# Minibinder recognition of pyridoxal phosphate homeostasis protein

The target was pyridoxal phosphate homeostasis protein from Burkholderiales.

Target sequence: MSIAQHLEEVRQRIAQAAQSASRDLASVKLLAVSKTFPADDVRAAFEAGQRAFGENYVQEGIAKIAALADLRSQIEWHFIGPLQSNKTKLVAEQFDWVHSIDRLKIAERLSAQRPEGARPLNVCVQVNMSGEASKSGVEPHDAAALAHAVAALPGLRLRGLMSIPEPAGTLDAQRAPHARLRELMDALRADGLDIDTLSMGMSADLEAAVLEGATLLRIGTAIFGKRTYTH

Starting binder sequence: MDFDFFNPDLDQDQRYLAMTLLEYREDFLEEVRANGLGRRGRRRLLRRMMRDIRRDFDDPNDEEREIVRRFRREMERLV

All structures and binding effects described here were predicted by computation, and none was measured.

## 1. p.Arg48Asp

Given p.Arg48Asp, the mutant was expected to bind less well than the reference (the best design so far, initially the starting binder). In binder helix 2, Arg48 had only grazed target Tyr229, whereas aspartate packed against it. The contacts did not explain the decline, and the charge reversal was discarded.

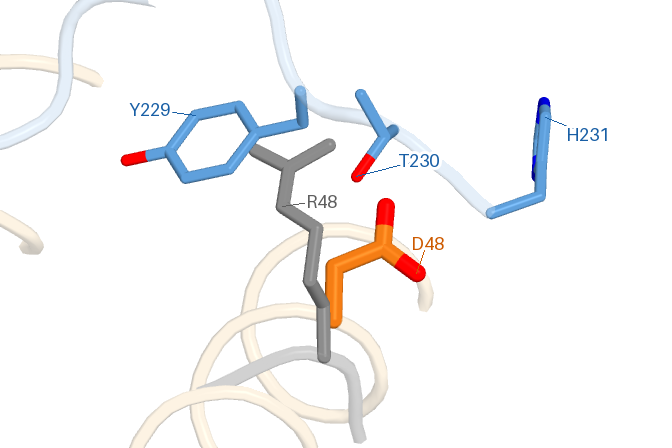
The p.Arg48Asp change near target Tyr229, Thr230 and His231, with the old side chain gray, the new one orange and target residues blue. Throughout, dashed lines are the polar contacts of just the one model drawn; a bond that most other predictions lack is treated as absent in the text.

## 2. p.Arg55His

For p.Arg55His, the model expected binding to hold roughly steady. Arg55, in binder helix 2, had rested against target Gln59, which the shorter histidine scarcely reached. That contact apparently mattered little, and the reference stood.

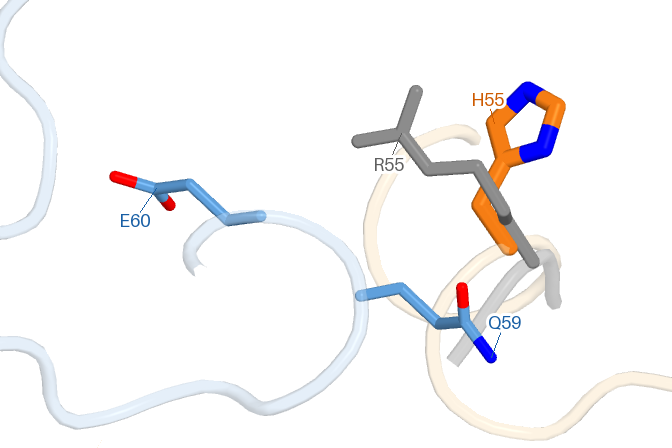
The p.Arg55His change beside target Gln59 and Glu60.

## 3. p.Leu45Ala and p.Asp52Met

The predicted binding of the p.Leu45Ala, p.Asp52Met mutant outperformed that of the reference. Both changes lay in binder helix 2. Neither residue at position 45 touched the target consistently, but Met52 packed on target Thr36, where aspartate had made no lasting contact. Binder Arg55 meanwhile lost its packing on target Gln59.

Methionine's flexible, nonpolar chain may have suited the threonine methyl group, although the two changes were not tested separately. Both were carried forward.

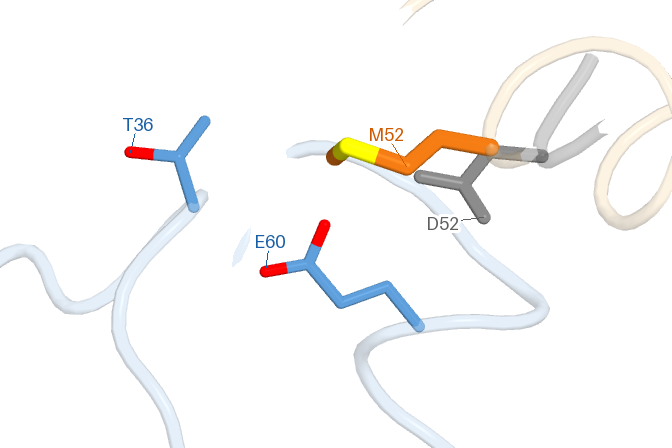
The p.Asp52Met change with target Thr36 and Glu60.

## 4. p.Leu17Asp

Predicted binding after p.Leu17Asp was on par with that of the reference. In binder helix 1, leucine had brushed target Gln84. Aspartate hydrogen-bonded to it, as did binder Thr20 and the backbone of binder Tyr16. However, binder Asp13 lost its bond to the target Ser85 backbone, and binder Asp58 its salt bridge to target Lys87. Gains and losses may have cancelled, and the change was not kept.

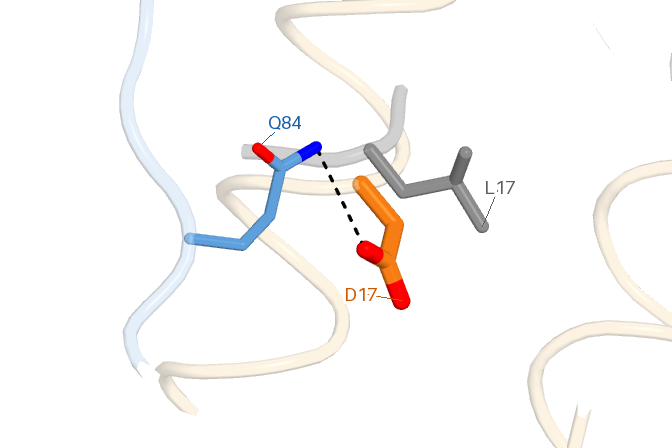
The p.Leu17Asp change beside target Gln84.

## 5. p.Tyr16Asp

In silico, the affinity of the p.Tyr16Asp mutant improved over that of the reference. Tyr16, in binder helix 1, had packed on target Leu83 and Gln84 and hydrogen-bonded to target Asp102. Aspartate preserved the packing and formed a salt bridge with target Arg103.

This pairing seemingly outweighed both the like charge of nearby Asp102 and the loss of the bridge from binder Asp58 to target Lys87. The mutant became the reference.

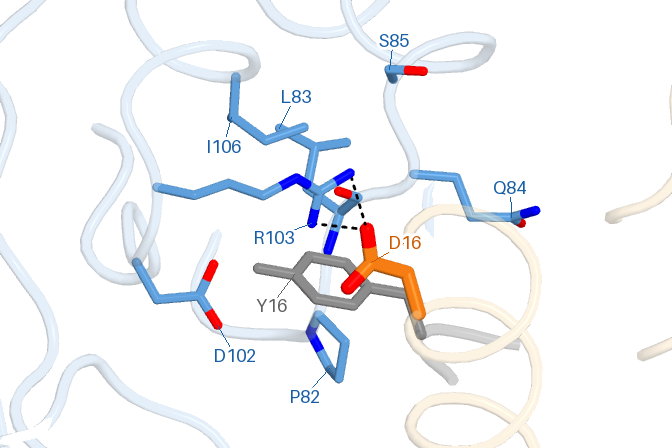
The p.Tyr16Asp change among target Leu83, Gln84, Asp102 and Arg103.

## 6. p.Phe5Trp, p.Asp56Asn and p.Phe57Tyr

With p.Phe5Trp, p.Asp56Asn and p.Phe57Tyr applied, predicted binding was reduced. Two binder loop positions gained packing, Trp5 on target Ser134 and Tyr57 on target Lys87. In binder helix 2, Asn56 kept aspartate's bond to the target Gln59 backbone and added contacts with target Tyr57 and Val58, but lost the bond from its own backbone to Lys87.

Losing that bond, or an acidic group near the lysine, may have been costly, but no single change could be blamed. All three were dropped.

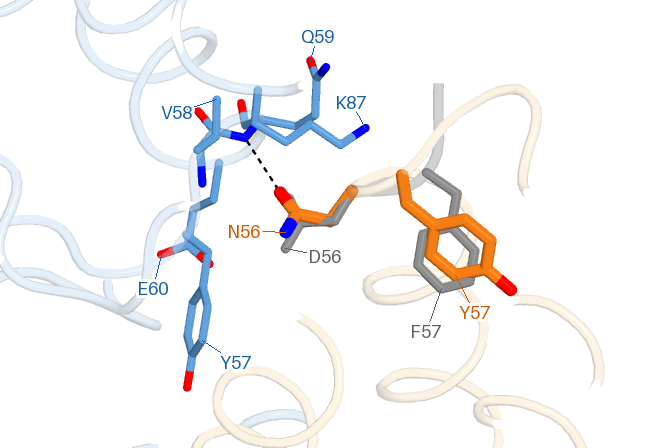
The p.Asp56Asn and p.Phe57Tyr changes near target Tyr57, Val58, Gln59 and Lys87.

## 7. p.Ala45Lys

Given p.Ala45Lys, the mutant was expected to bind about as well as the reference. By this stage Ala45, in binder helix 2, lay against target Tyr229, whereas lysine found no steady partner. Binder Glu31 also lost its packing on target Arg227 and Tyr229, while binder Met52 gained packing on target Glu60. The position appeared tolerant, and alanine stayed.

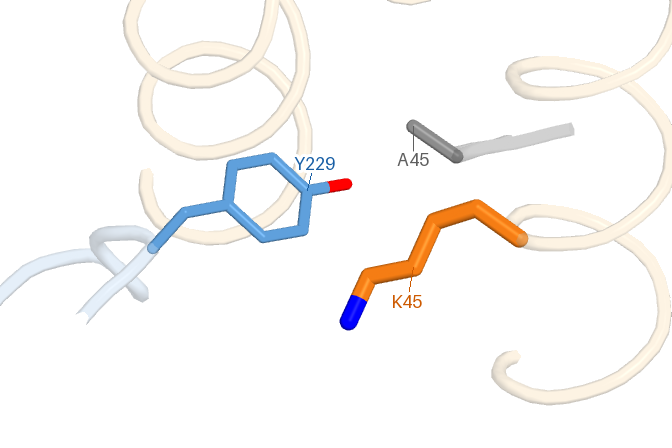
The p.Ala45Lys change near target Tyr229.

## 8. p.Arg48Lys and p.Asp56Thr

For p.Arg48Lys with p.Asp56Thr, the model expected binding to fall. In binder helix 2, Arg48 had packed on target Tyr229 and, despite their shared charge, Arg227. Lysine retained only Tyr229. Thr56 lost aspartate's hydrogen bonds with target Gln59 and Lys87 and made only glancing contact with them. The short, branched threonine may have been ill suited to this site, though the lysine could also have contributed. Neither change was kept.

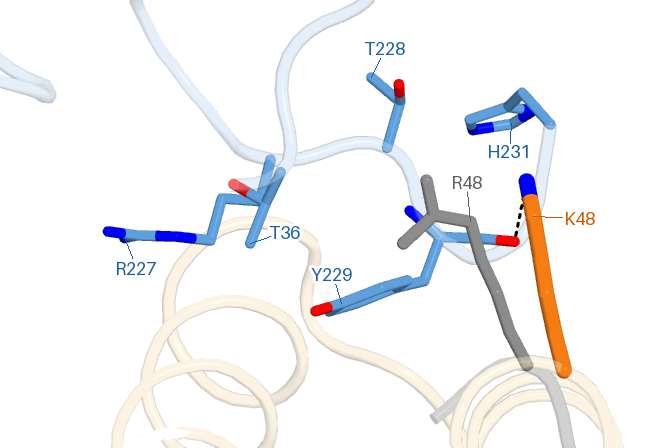
The p.Arg48Lys change near target Arg227 and Tyr229.

## 9. p.Asp27Val

The predicted binding of the p.Asp27Val mutant fell far below that of the reference. Asp27, in binder helix 1, had formed a salt bridge with target Lys35 and a hydrogen bond with target Tyr57. Valine could supply neither and merely packed on target Thr36 and Arg227. The backbones of binder Glu23 and Tyr24 also lost their bonds to Tyr57, suggesting that the carboxylate organized a wider polar network. Aspartate was retained.

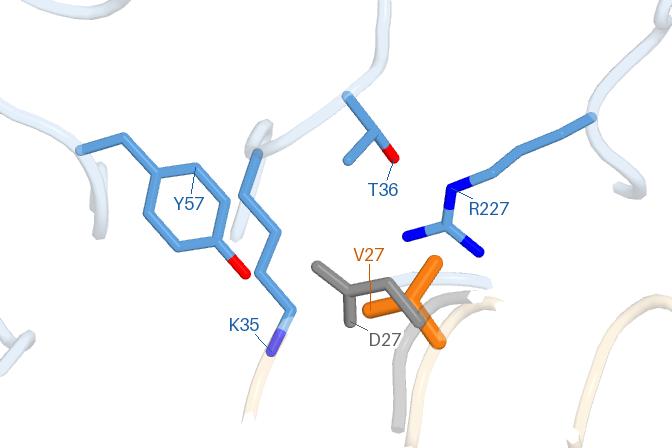
The p.Asp27Val change among target Lys35, Thr36, Tyr57 and Arg227.

## 10. p.Asp27Asn, p.Glu31Met and p.Glu64Asp

Predicted binding after p.Asp27Asn, p.Glu31Met and p.Glu64Asp was far worse than that of the reference. In binder helix 1, Asn27 still hydrogen-bonded to target Tyr57 but lost the bridge to target Lys35, and the neighboring backbone bonds to Tyr57 vanished again. Met31 kept glutamate's packing on target Tyr229 but not on Arg227. Position 64, in binder helix 3, remained at the fringe of target Gln84.

The resemblance to the valine mutant pointed to the missing charge at position 27, without isolating it. The reference stood.

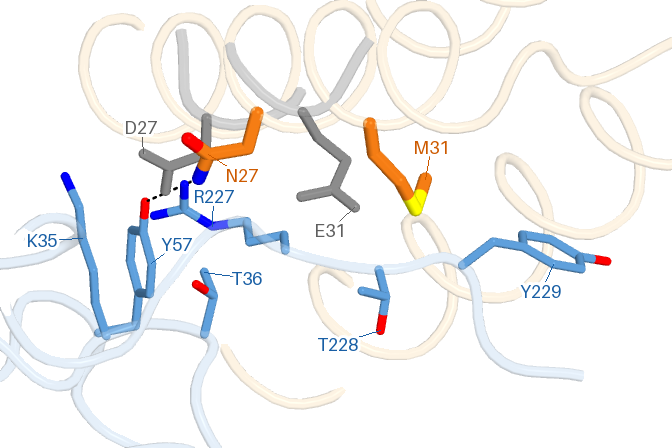
The p.Asp27Asn and p.Glu31Met changes near target Lys35, Tyr57, Arg227 and Tyr229.

## 11. p.Asp16Leu and p.Glu23Asp

In silico, the affinity of the p.Asp16Leu, p.Glu23Asp mutant declined relative to the reference. In binder helix 1, Leu16 packed on target Pro82 and Gln84 but gave up the salt bridge to target Arg103. Asp23, one methylene shorter than glutamate, still lay against target Tyr57 but lost its hydrogen bonds to that residue and target Asn56, along with its packing on Pro82. Either change could have accounted for the decline, and both were discarded.

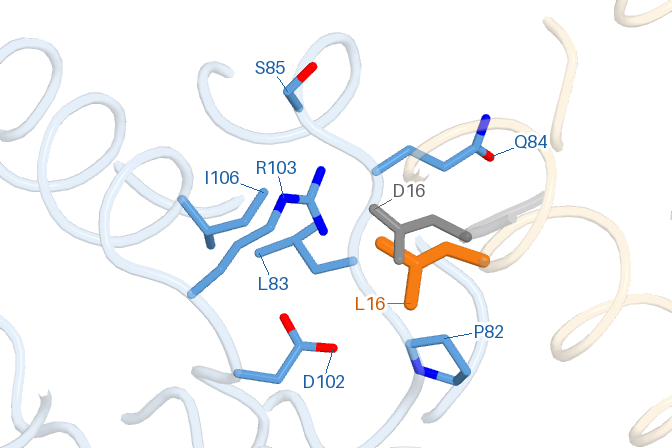
The p.Asp16Leu change among target Pro82, Gln84, Asp102 and Arg103.

## 12. p.Asp56Glu

With p.Asp56Glu applied, predicted binding was enhanced. In binder helix 2, glutamate preserved the bonds to the target Gln59 backbone and to target Lys87. It added a bond to the target Val58 backbone and packed on target Tyr57, Val58 and Gln59.

Asparagine had made some of these gains but lacked the charge and the Lys87 bond. Glutamate's advantage probably lay in extending its reach while keeping both. The mutant became the reference.

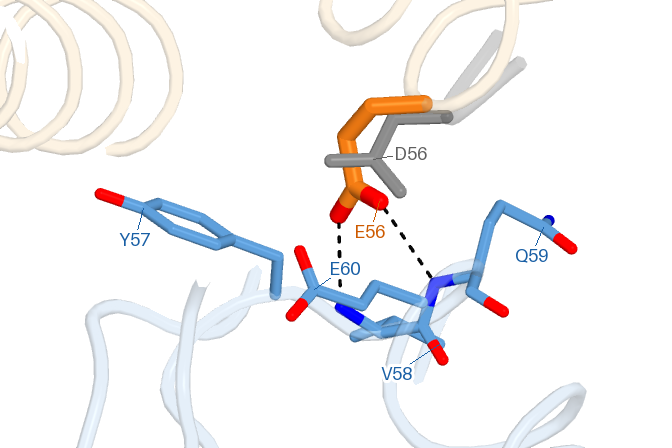
The p.Asp56Glu change beside target Tyr57, Val58, Gln59 and Glu60.

## 13. p.Ala34Ser and p.Glu64Ala

Given p.Ala34Ser and p.Glu64Ala, the mutant was expected to fall short of the reference in binding. In binder helix 1, Ser34 packed on target Lys226 and bonded to it through its own backbone, where alanine had no steady contact. In binder helix 3, Ala64 lost the hydrogen bond that Glu64 had by then formed with target Gln84. That loss may have outweighed the gains, although neither change was tested alone. Both were dropped.

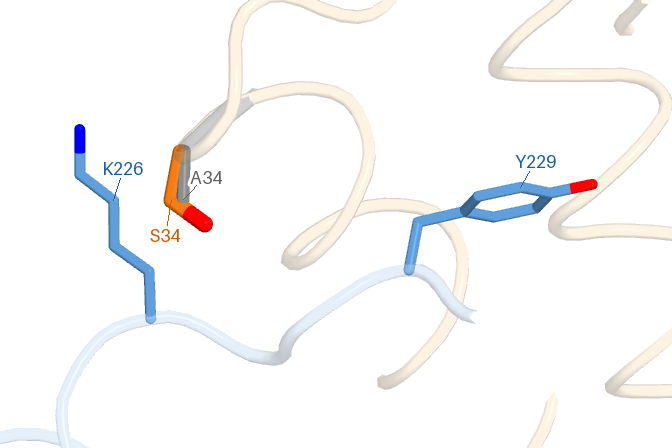
The p.Ala34Ser change near target Lys226 and Tyr229.

## 14. p.Asp16Tyr, p.Ala34Ile and p.Glu56Arg

For p.Asp16Tyr, p.Ala34Ile and p.Glu56Arg together, the model expected binding to fall sharply. The mutant could not be placed reliably on the target, so its contacts were unknown. It lacked two binder carboxylates, those of Asp16 by target Arg103 and Glu56 by the target Val58–Gln59 backbone, and it added bulk at position 34 in binder helix 1. Undoing two earlier gains was a plausible cause, and the reference stood.

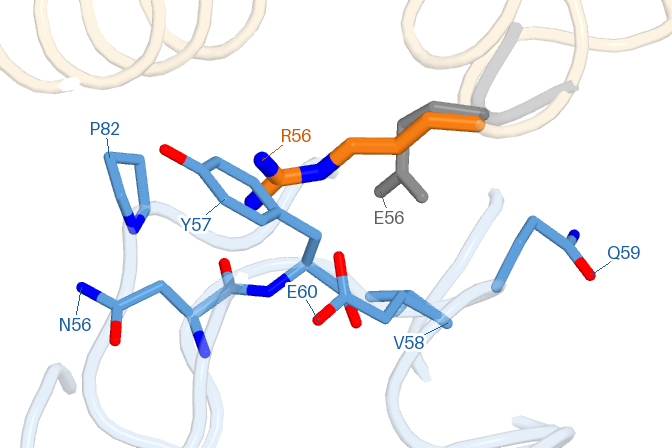
The p.Glu56Arg change, with the mutant overlaid on the earlier design's pose, near target Tyr57, Val58, Gln59 and Glu60.

## 15. p.Met19His, p.Glu31Thr and p.Arg55Val

The predicted binding of the p.Met19His, p.Glu31Thr, p.Arg55Val mutant surpassed that of the reference. In binder helix 1, His19 kept methionine's packing on target Pro82 and Lys135, and its polar ring hydrogen-bonded to the target Ser134 backbone. Thr31 packed on target Arg227, where glutamate no longer had a steady contact. In binder helix 2, Val55 settled against target Gln59, which arginine had only skimmed, while binder Glu56 lost its packing there. Binder Arg15 also bonded to the target Ala133 backbone.

The improvement could not be assigned to any one change, and all three were kept.

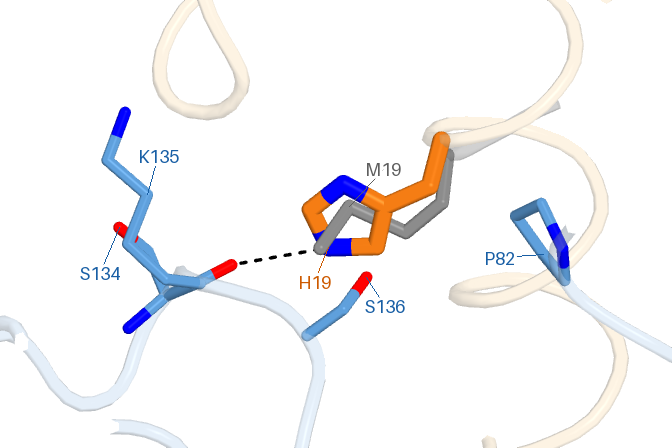
The p.Met19His change among target Pro82, Ser134, Lys135 and Ser136.

## The resulting design

Mutant 15 was the best design overall, with a confidently modelled interface and far better predicted binding than the starting binder. It carried p.Tyr16Asp, p.Met19His, p.Glu31Thr, p.Leu45Ala, p.Asp52Met, p.Arg55Val and p.Asp56Glu.

Final binder sequence: MDFDFFNPDLDQDQRDLAHTLLEYREDFLETVRANGLGRRGRRRALRRMMRMIRVEFDDPNDEEREIVRRFRREMERLV

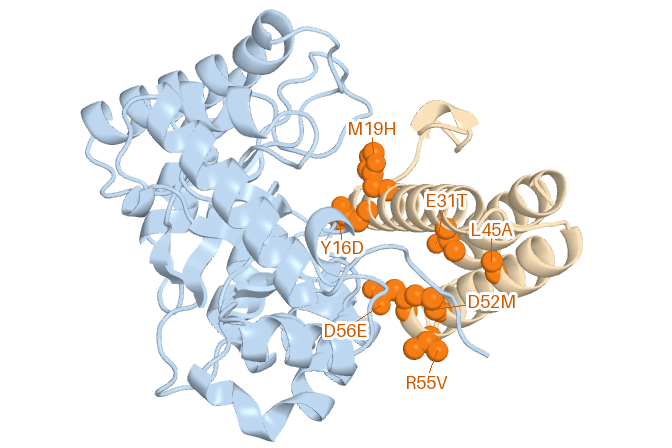
The whole final complex, with the target pale blue, the binder pale orange and side chains that differ from the start as orange spheres.

## What the predictions favored

Above all, the predictions favored well-placed carboxylates on the binder. Single changes supported Asp27 against target Lys35 and Tyr57, Asp16 against target Arg103, and the longer Glu56 against the target Val58–Gln59 backbone. Binder Glu23, by target Asn56 and Tyr57, and Glu64, by target Gln84, had support only from combined changes. Binder Asp13 engaged target Ser85 and Arg103 but was never varied.

Around these anchors, the favored combinations gave the binder a polar ring at position 19, compact side chains at 31 and 55, and methionine at 52. Positions 17, 45 and 55 tolerated the single substitutions tried, whereas position 48 fared best as arginine.

The predictions argued against removing the anchoring charges, especially at binder position 27, and against shortening Glu23 or Glu56. New contacts alone did not ensure better predicted binding, particularly when an established salt bridge or hydrogen bond was lost in exchange.